# Swapping residues in an antibody against a Meloidogyne ubiquitin-like protein

The target is a ubiquitin-like domain-containing protein from Meloidogyne.

Target sequence: MQVIIRDFECQQCVYDVKETDNVEILKAMIEFKTGITRCSYRLTYRGQMLEVGHKIGDYNITNHSIIDMILM

Starting antibody Fv, numbered sequentially along each chain: VH: EVQLVQSGAEVKKPGASVKVSCKASGYTFTAPYFHWVRQAPGQGLEWIGGIVMLIGKAIYRRKFQGRVTMTADTSTSTVYMELSSLRSEDTAVYYCARFEDSANDYWGQGTLVTVSS VL: DVQVTQSPSSLSASVGDRVTITCRSSQSVSKPYRRGSLSWYLHKPGKAPQLLIYEASNRASGVPDRFSGSGSGTDFTLTISSLQPEDFATYYCMQKRGLRFTFGQGTKVEIK

None of these antibodies has been made or assayed, so every structure and binding effect here is a prediction.

## VH T30P + K57M

What do a proline in CDR-H1 and a methionine in CDR-H2 do for the starting design?

Prediction: Binding is expected to be weaker. Neither the start nor this variant has a reliable position on the target, so contacts cannot explain the difference. The start remains the running best.

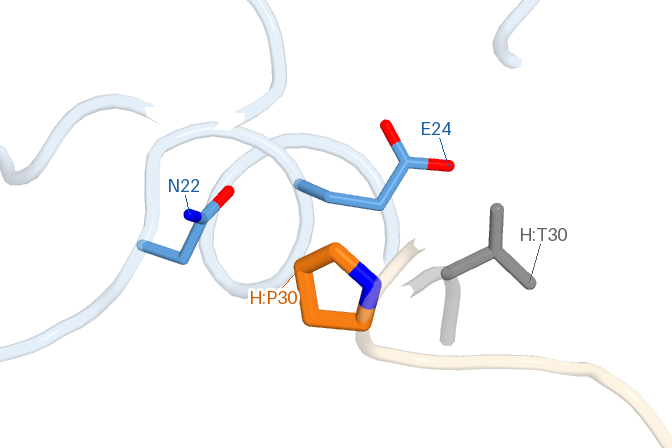
VH T30P, with the old side chain in gray, the new one in orange, and target N22 and E24 in blue. Here and below, any dashes link polar atoms that lie close in one sampled model; the text counts only contacts that most of the models share.

## VH A31I + Y33F + I55V, VL R34Y

How does a more hydrophobic CDR-H1 fare alongside a trimmed CDR-H2 and a tyrosine in CDR-L1?

Prediction: The combination is predicted to be damaging and is dropped. The antibody's placement is still too uncertain to interpret.

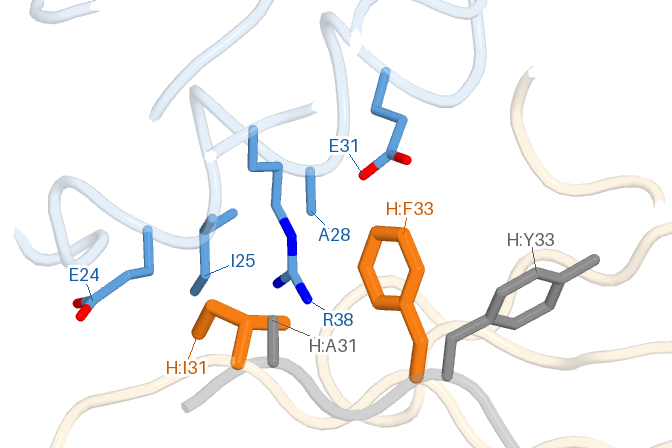
VH A31I + Y33F, with target E24, I25, A28, E31 and R38.

## VH A31I + V52L, VL R34Y + S37T

What if VH A31I and VL R34Y come instead with a CDR-H2 leucine and a CDR-L1 threonine?

Prediction: Predicted binding is stronger, and all four swaps enter the running best. A credible complex appears, with VH L52 against target F32 in a helix and VL Y34 against target G35 in the following loop. VH I31 and VL T37 make no consistent contact. Leucine may reach the aromatic ring more easily than valine, but no single swap can claim the gain.

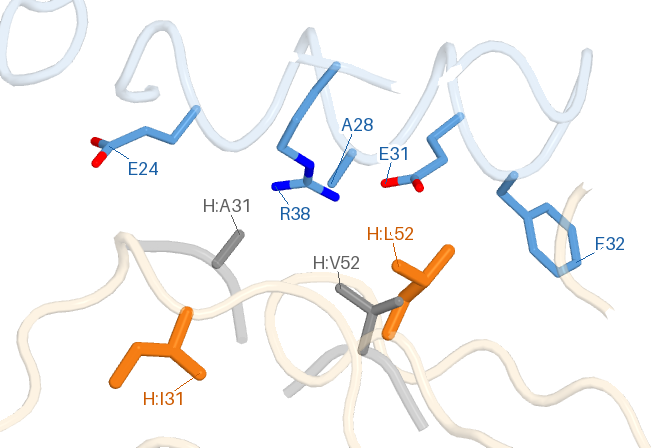
VH A31I + V52L, with target E24, A28, E31, F32 and R38.

## VH T30H + K57W + I59V, VL Y34H

What comes of histidines in CDR-H1 and CDR-L1, plus tryptophan and valine in CDR-H2?

Prediction: The set is predicted to be tolerated, leaving the running best unchanged. VH W57 spans target M29, F32 and K33, where lysine meets only F32, and VL residue 34 moves from target G35 to I36. However, VH H30 and V59 only graze target E24 and F32, respectively, which their predecessors rest against. Gains and losses may cancel.

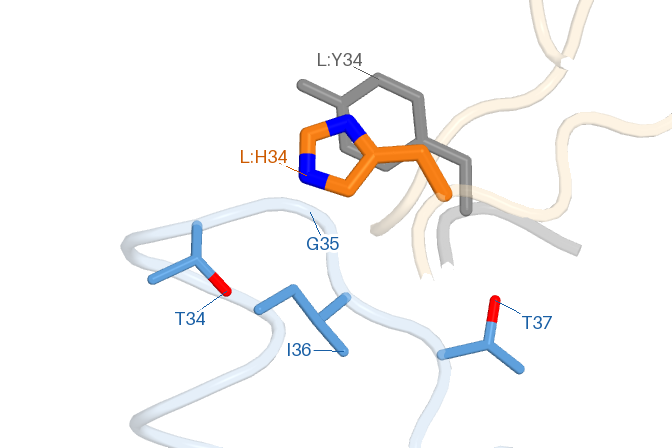
VL Y34H, with target T34, G35, I36 and T37.

## VH F29L + L52V

What happens with smaller side chains in CDR-H1 and CDR-H2?

Prediction: Predicted binding is weaker, and the pair is discarded. The antibody no longer settles into a dependable position. In the running best, VH L52 contacts target F32 while VH F29 has no lasting contact. That casts suspicion on the return to valine, although F29L could disturb its own loop.

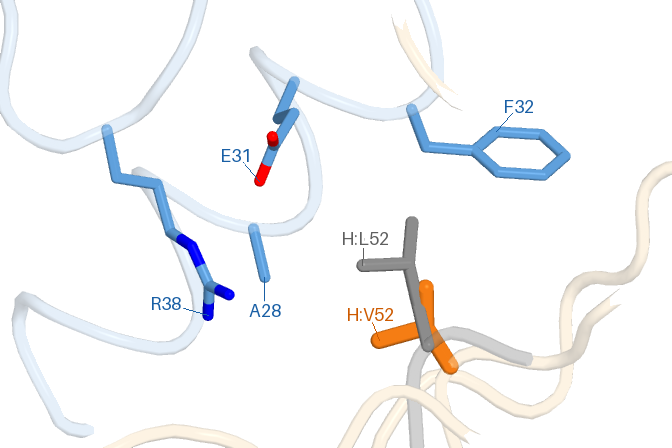
VH L52V, with target A28, E31, F32 and R38.

## VH K57M, VL L99S

How does methionine in CDR-H2 combine with serine in CDR-L3?

Prediction: The pair is predicted to be advantageous and joins the running best. VH M57 lies across target M29, F32 and K33, where lysine reaches only F32; a flexible, uncharged chain plausibly suits this greasy patch. VL S99 keeps leucine's contact with target F32 but not E31.

The antibody also shifts. VH Y33 gains a hydrogen bond to target E31 and VH L52 reaches target A28, while VH I55 leaves A28 and F32.

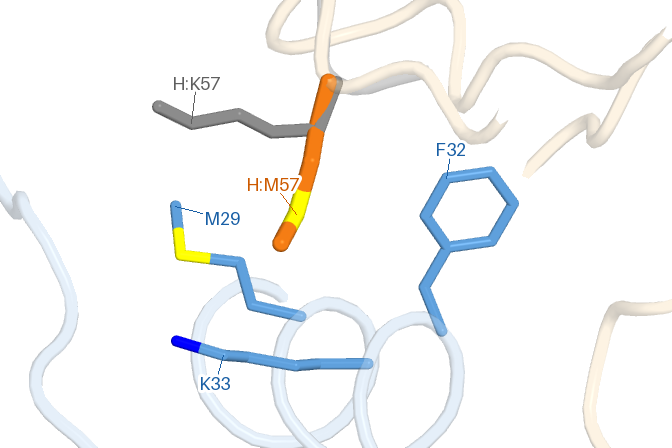
VH K57M, with the old binder overlaid on the new pose, beside target M29, F32 and K33.

## VH I31V + L52I + F99E, VL K31P

What about two conservative aliphatic swaps, a CDR-H3 glutamate and a CDR-L1 proline?

Prediction: Predicted binding is about the same, so the running best stays. VH V31 loses isoleucine's contacts with target E24 and A28, and VH I52 keeps target F32 but not A28. The other two positions have no consistent contact before or after. The contacts do not explain why these losses cost so little.

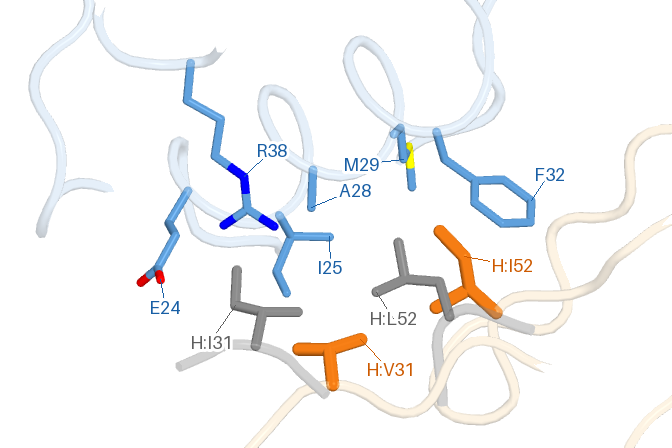
VH I31V + L52I, with target E24, I25, A28, M29, F32 and R38.

## VL Y33I + S99L

What if isoleucine replaces a CDR-L1 tyrosine while leucine returns to CDR-L3?

Prediction: This variant is predicted to be damaging and is set aside. It has no trustworthy placement. In the running best, VL Y33 nestles against target F8, S40 and L71 and shares a backbone hydrogen bond with target T37. Since VL L99 is present in earlier well-placed designs, losing the ring is the likelier cause.

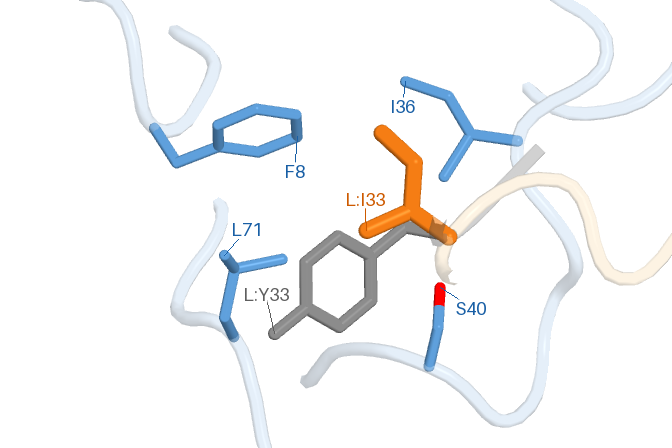
VL Y33I, with target F8, I36, S40 and L71.

## VH I31V + I55M, VL Y33F + R35Y

How do aliphatic swaps in CDR-H1 and CDR-H2 fare with two aromatic swaps in CDR-L1?

Prediction: Modelled binding is weaker, and nothing carries forward. VL R35 forms a salt bridge with target E31 and a backbone hydrogen bond with target G35; tyrosine loses both. VL F33 also loses target F8 and VH V31 loses target E24, though VH M55 adds target I25. Removing the charge pair is a plausible part of the cost.

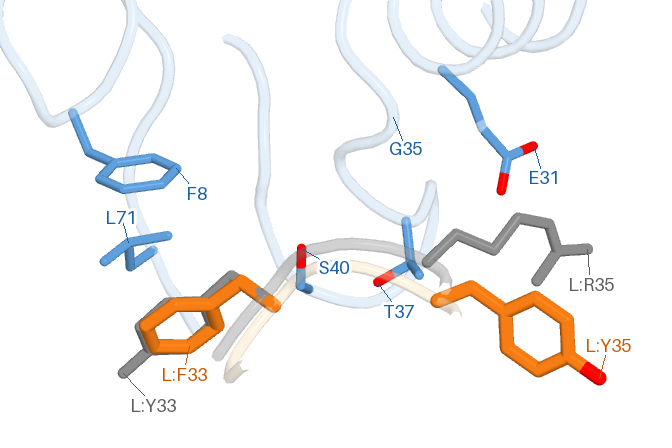
VL Y33F + R35Y, with target F8, E31, G35, T37, S40 and L71.

## VH L54W, VL Y33S

What follows from adding a ring system to CDR-H2 and removing one from CDR-L1?

Prediction: The trade is predicted to be damaging, so the running best stands. VH W54 sits more firmly on target I25 than leucine does. But VL S33 only brushes target F8, E9 and I36, losing tyrosine's packing and the bond to target T37, and the VL R35 salt bridge disappears. Serine is probably too small to brace this loop.

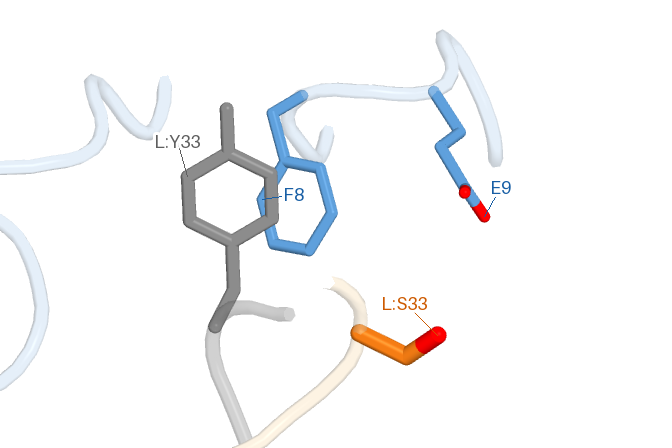
VL Y33S, with the old binder overlaid on the new pose, beside target F8 and E9.

## VH T30P + Y33F + F34Y + L54V

What is the effect of three CDR-H1 swaps and a shorter side chain in CDR-H2?

Prediction: Predicted binding is much stronger, making this the running best. VH F33 exchanges tyrosine's hydrogen bond to target E31 for packing against A28, E31 and F32. VH I31 gains target I25 and a backbone hydrogen bond to target R38. VH P30 skims R38, VH Y34 and V54 make no steady contact, and VL Y34 lets go of target F8 and E9.

CDR-H1 may now fit the helix more closely. The credit belongs to the set, though: VH T30P and Y33F each also appear in an earlier losing variant.

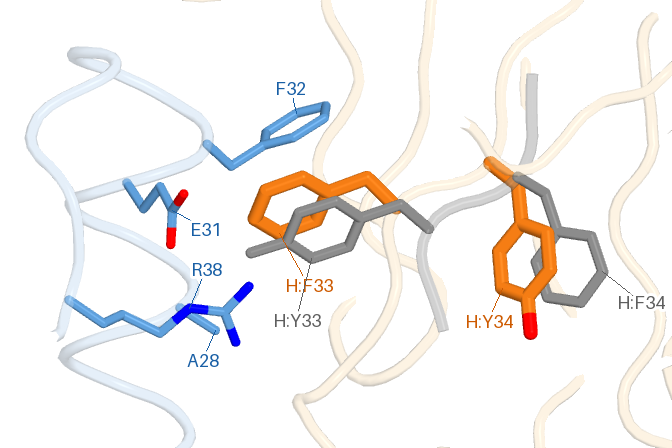
VH Y33F + F34Y, with target A28, E31, F32 and R38.

## VH F29V + L52N + I55V + M57T

How does a more polar CDR-H2 with shorter side chains perform, together with valine in CDR-H1?

Prediction: The set is predicted to be severely damaging and is dropped. No reliable complex remains. VH L52, I55 and M57 together cover target A28, M29 and F32 in the running best, and asparagine and threonine are probably poor partners for that nonpolar surface.

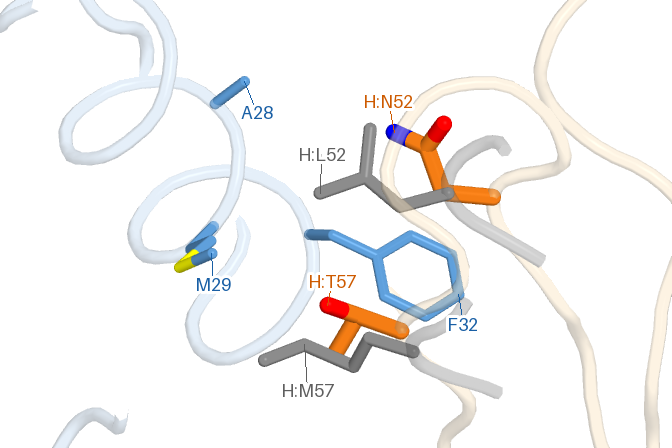
VH L52N + M57T, with target A28, M29 and F32.

## VH G50F, VL G98L

What happens when glycines in CDR-H2 and CDR-L3 acquire bulky side chains?

Prediction: Binding is computed to be weaker, so both glycines stay. VH F50 builds fuller contact with target F32, while VL L98 merely grazes target T34. Some polar contacts appear elsewhere, but VH L52 and M57 lose target M29, and VL Y33 loses target L71. The bulk may nudge neighbours out of place.

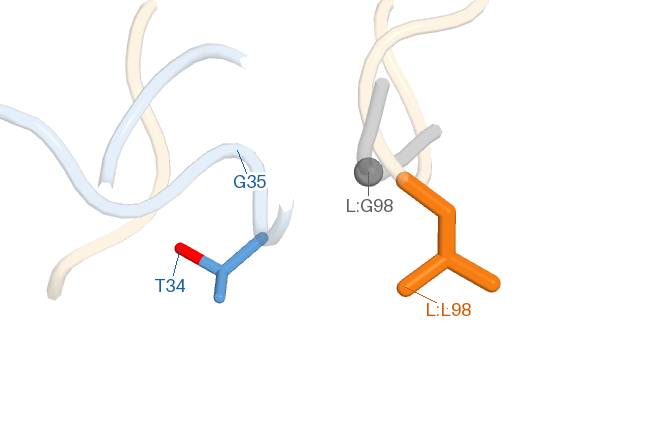
VL G98L, with target T34 and G35.

## VH L52Y + I59T

What do tyrosine and threonine do in place of two aliphatic CDR-H2 residues?

Prediction: Predicted binding is far weaker, and neither swap is kept. VH Y52 gains a hydrogen bond to target E31 but loses M29, while VH T59 retains little of isoleucine's contact with target F32. VH F33 also comes off target E31 and F32, suggesting that the new ring competes for its space.

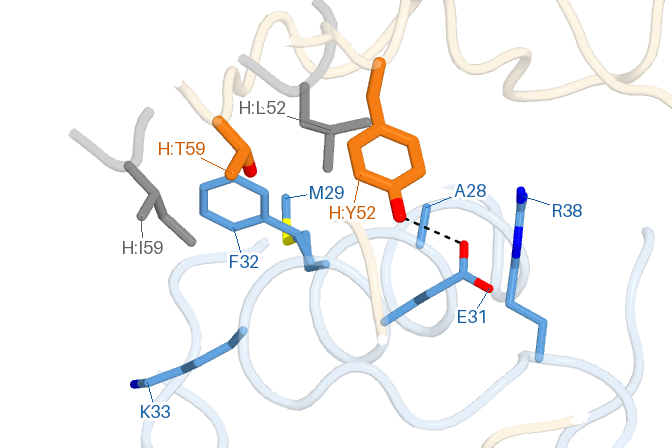
VH L52Y + I59T, with target A28, M29, E31, F32, K33 and R38.

## VH L52V + A58S, VL Y33R + Y34T

What if both CDR-L1 tyrosines are replaced, alongside two modest CDR-H2 swaps?

Prediction: The variant is predicted to be highly damaging, and the running best holds. VH V52 keeps target F32 but loses A28 and M29, while VH residue 58 stays marginal. VL R33 retains only target F8, and VL T34 gives up tyrosine's contacts with target T34, G35 and I36. Thinner packing from both chains likely contributes.

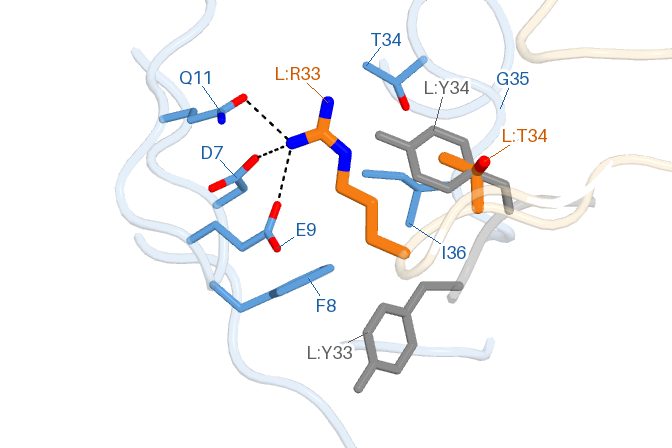
VL Y33R + Y34T, with the old binder overlaid on the new pose, beside target residues including F8, T34, G35 and I36.

## VH F33L, VL Y33F

How does leucine in CDR-H1 pair with phenylalanine in CDR-L1?

Prediction: Expected binding is much weaker, and the pair is rejected. VH L33 holds target F32 but loses A28 and E31, and VH I31 loses its bond to target R38. VL F33 preserves tyrosine's contacts and adds target S40. This points toward the lost VH ring, though neither swap is tested alone.

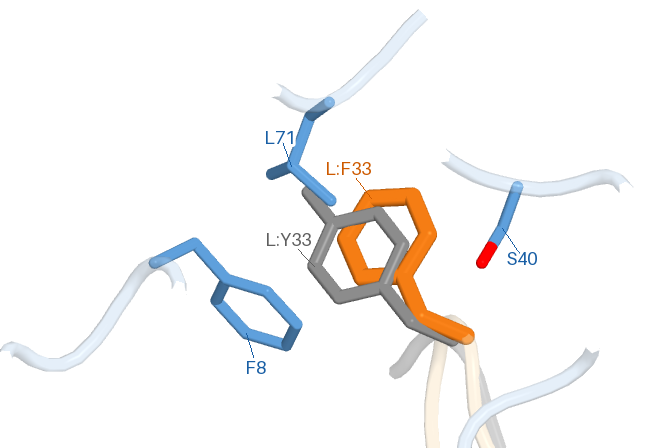
VL Y33F, with target F8, S40 and L71.

## VH A58T + F99E

What comes of threonine in CDR-H2 with glutamate in CDR-H3?

Prediction: The pair is predicted to be advantageous and enters the running best. VH T58 only brushes target F32, as alanine does, and VH residue 99 still lacks a steady contact. Elsewhere, VL Y33 adds target S40 and another hydrogen bond to target T37, and VL R35 rests against target E31. The swapped residues' own contacts do not explain the gain, which may be indirect.

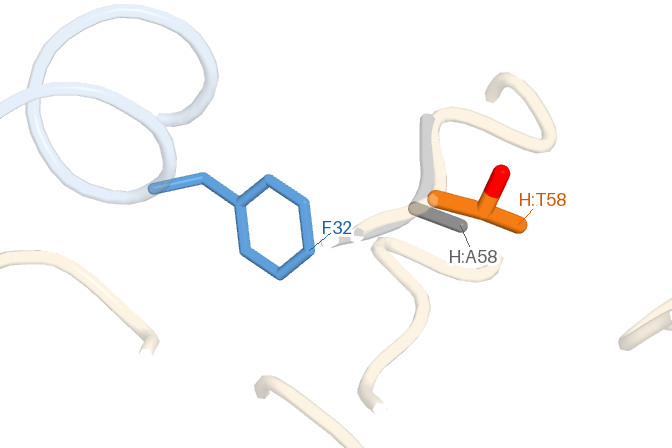
VH A58T, with target F32.

## The final design and what this target wants

That last variant is the best overall, with predicted binding far stronger than the start and a confidently modelled interface. It carries VH T30P + A31I + Y33F + F34Y + V52L + L54V + K57M + A58T + F99E and VL R34Y + S37T + L99S.

Final design: VH: EVQLVQSGAEVKKPGASVKVSCKASGYTFPIPFYHWVRQAPGQGLEWIGGILMVIGMTIYRRKFQGRVTMTADTSTSTVYMELSSLRSEDTAVYYCAREEDSANDYWGQGTLVTVSS VL: DVQVTQSPSSLSASVGDRVTITCRSSQSVSKPYYRGTLSWYLHKPGKAPQLLIYEASNRASGVPDRFSGSGSGTDFTLTISSLQPEDFATYYCMQKRGSRFTFGQGTKVEIK

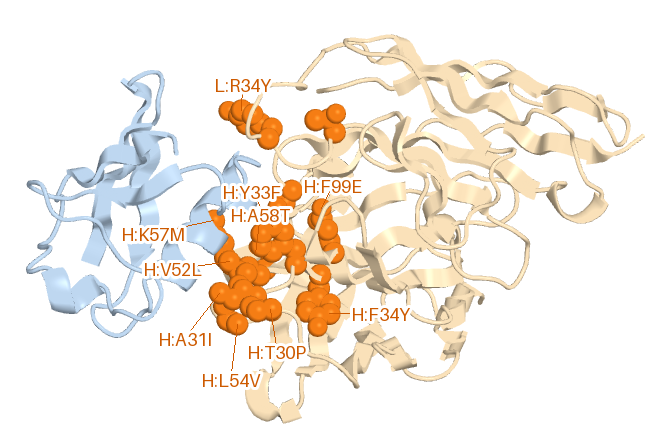
The final complex, with the target in pale blue, the binder in pale orange and side chains that differ from the start as orange spheres.

The predictions favor a hydrophobic cover for the target helix around A28, M29 and F32. VH supplies it with phenylalanine at 33, leucine at 52 and methionine at 57, flanked by isoleucines at 31, 55 and 59. The small, polar VL S99 adds hydrogen bonds to the backbone of target F32.

In CDR-L1, they favor two rings and a positive charge. VL Y33 meets target F8, S40 and L71 and bonds to T37, VL Y34 lies along target T34 to I36, and VL R35 pairs with target E31.

The models disfavor variants that put valine, asparagine or tyrosine at VH 52, remove the ring at position 33 of either antibody chain, replace VL R35, or add bulk at VH G50 and VL G98. Because every variant combines swaps, these are preferences inferred in context.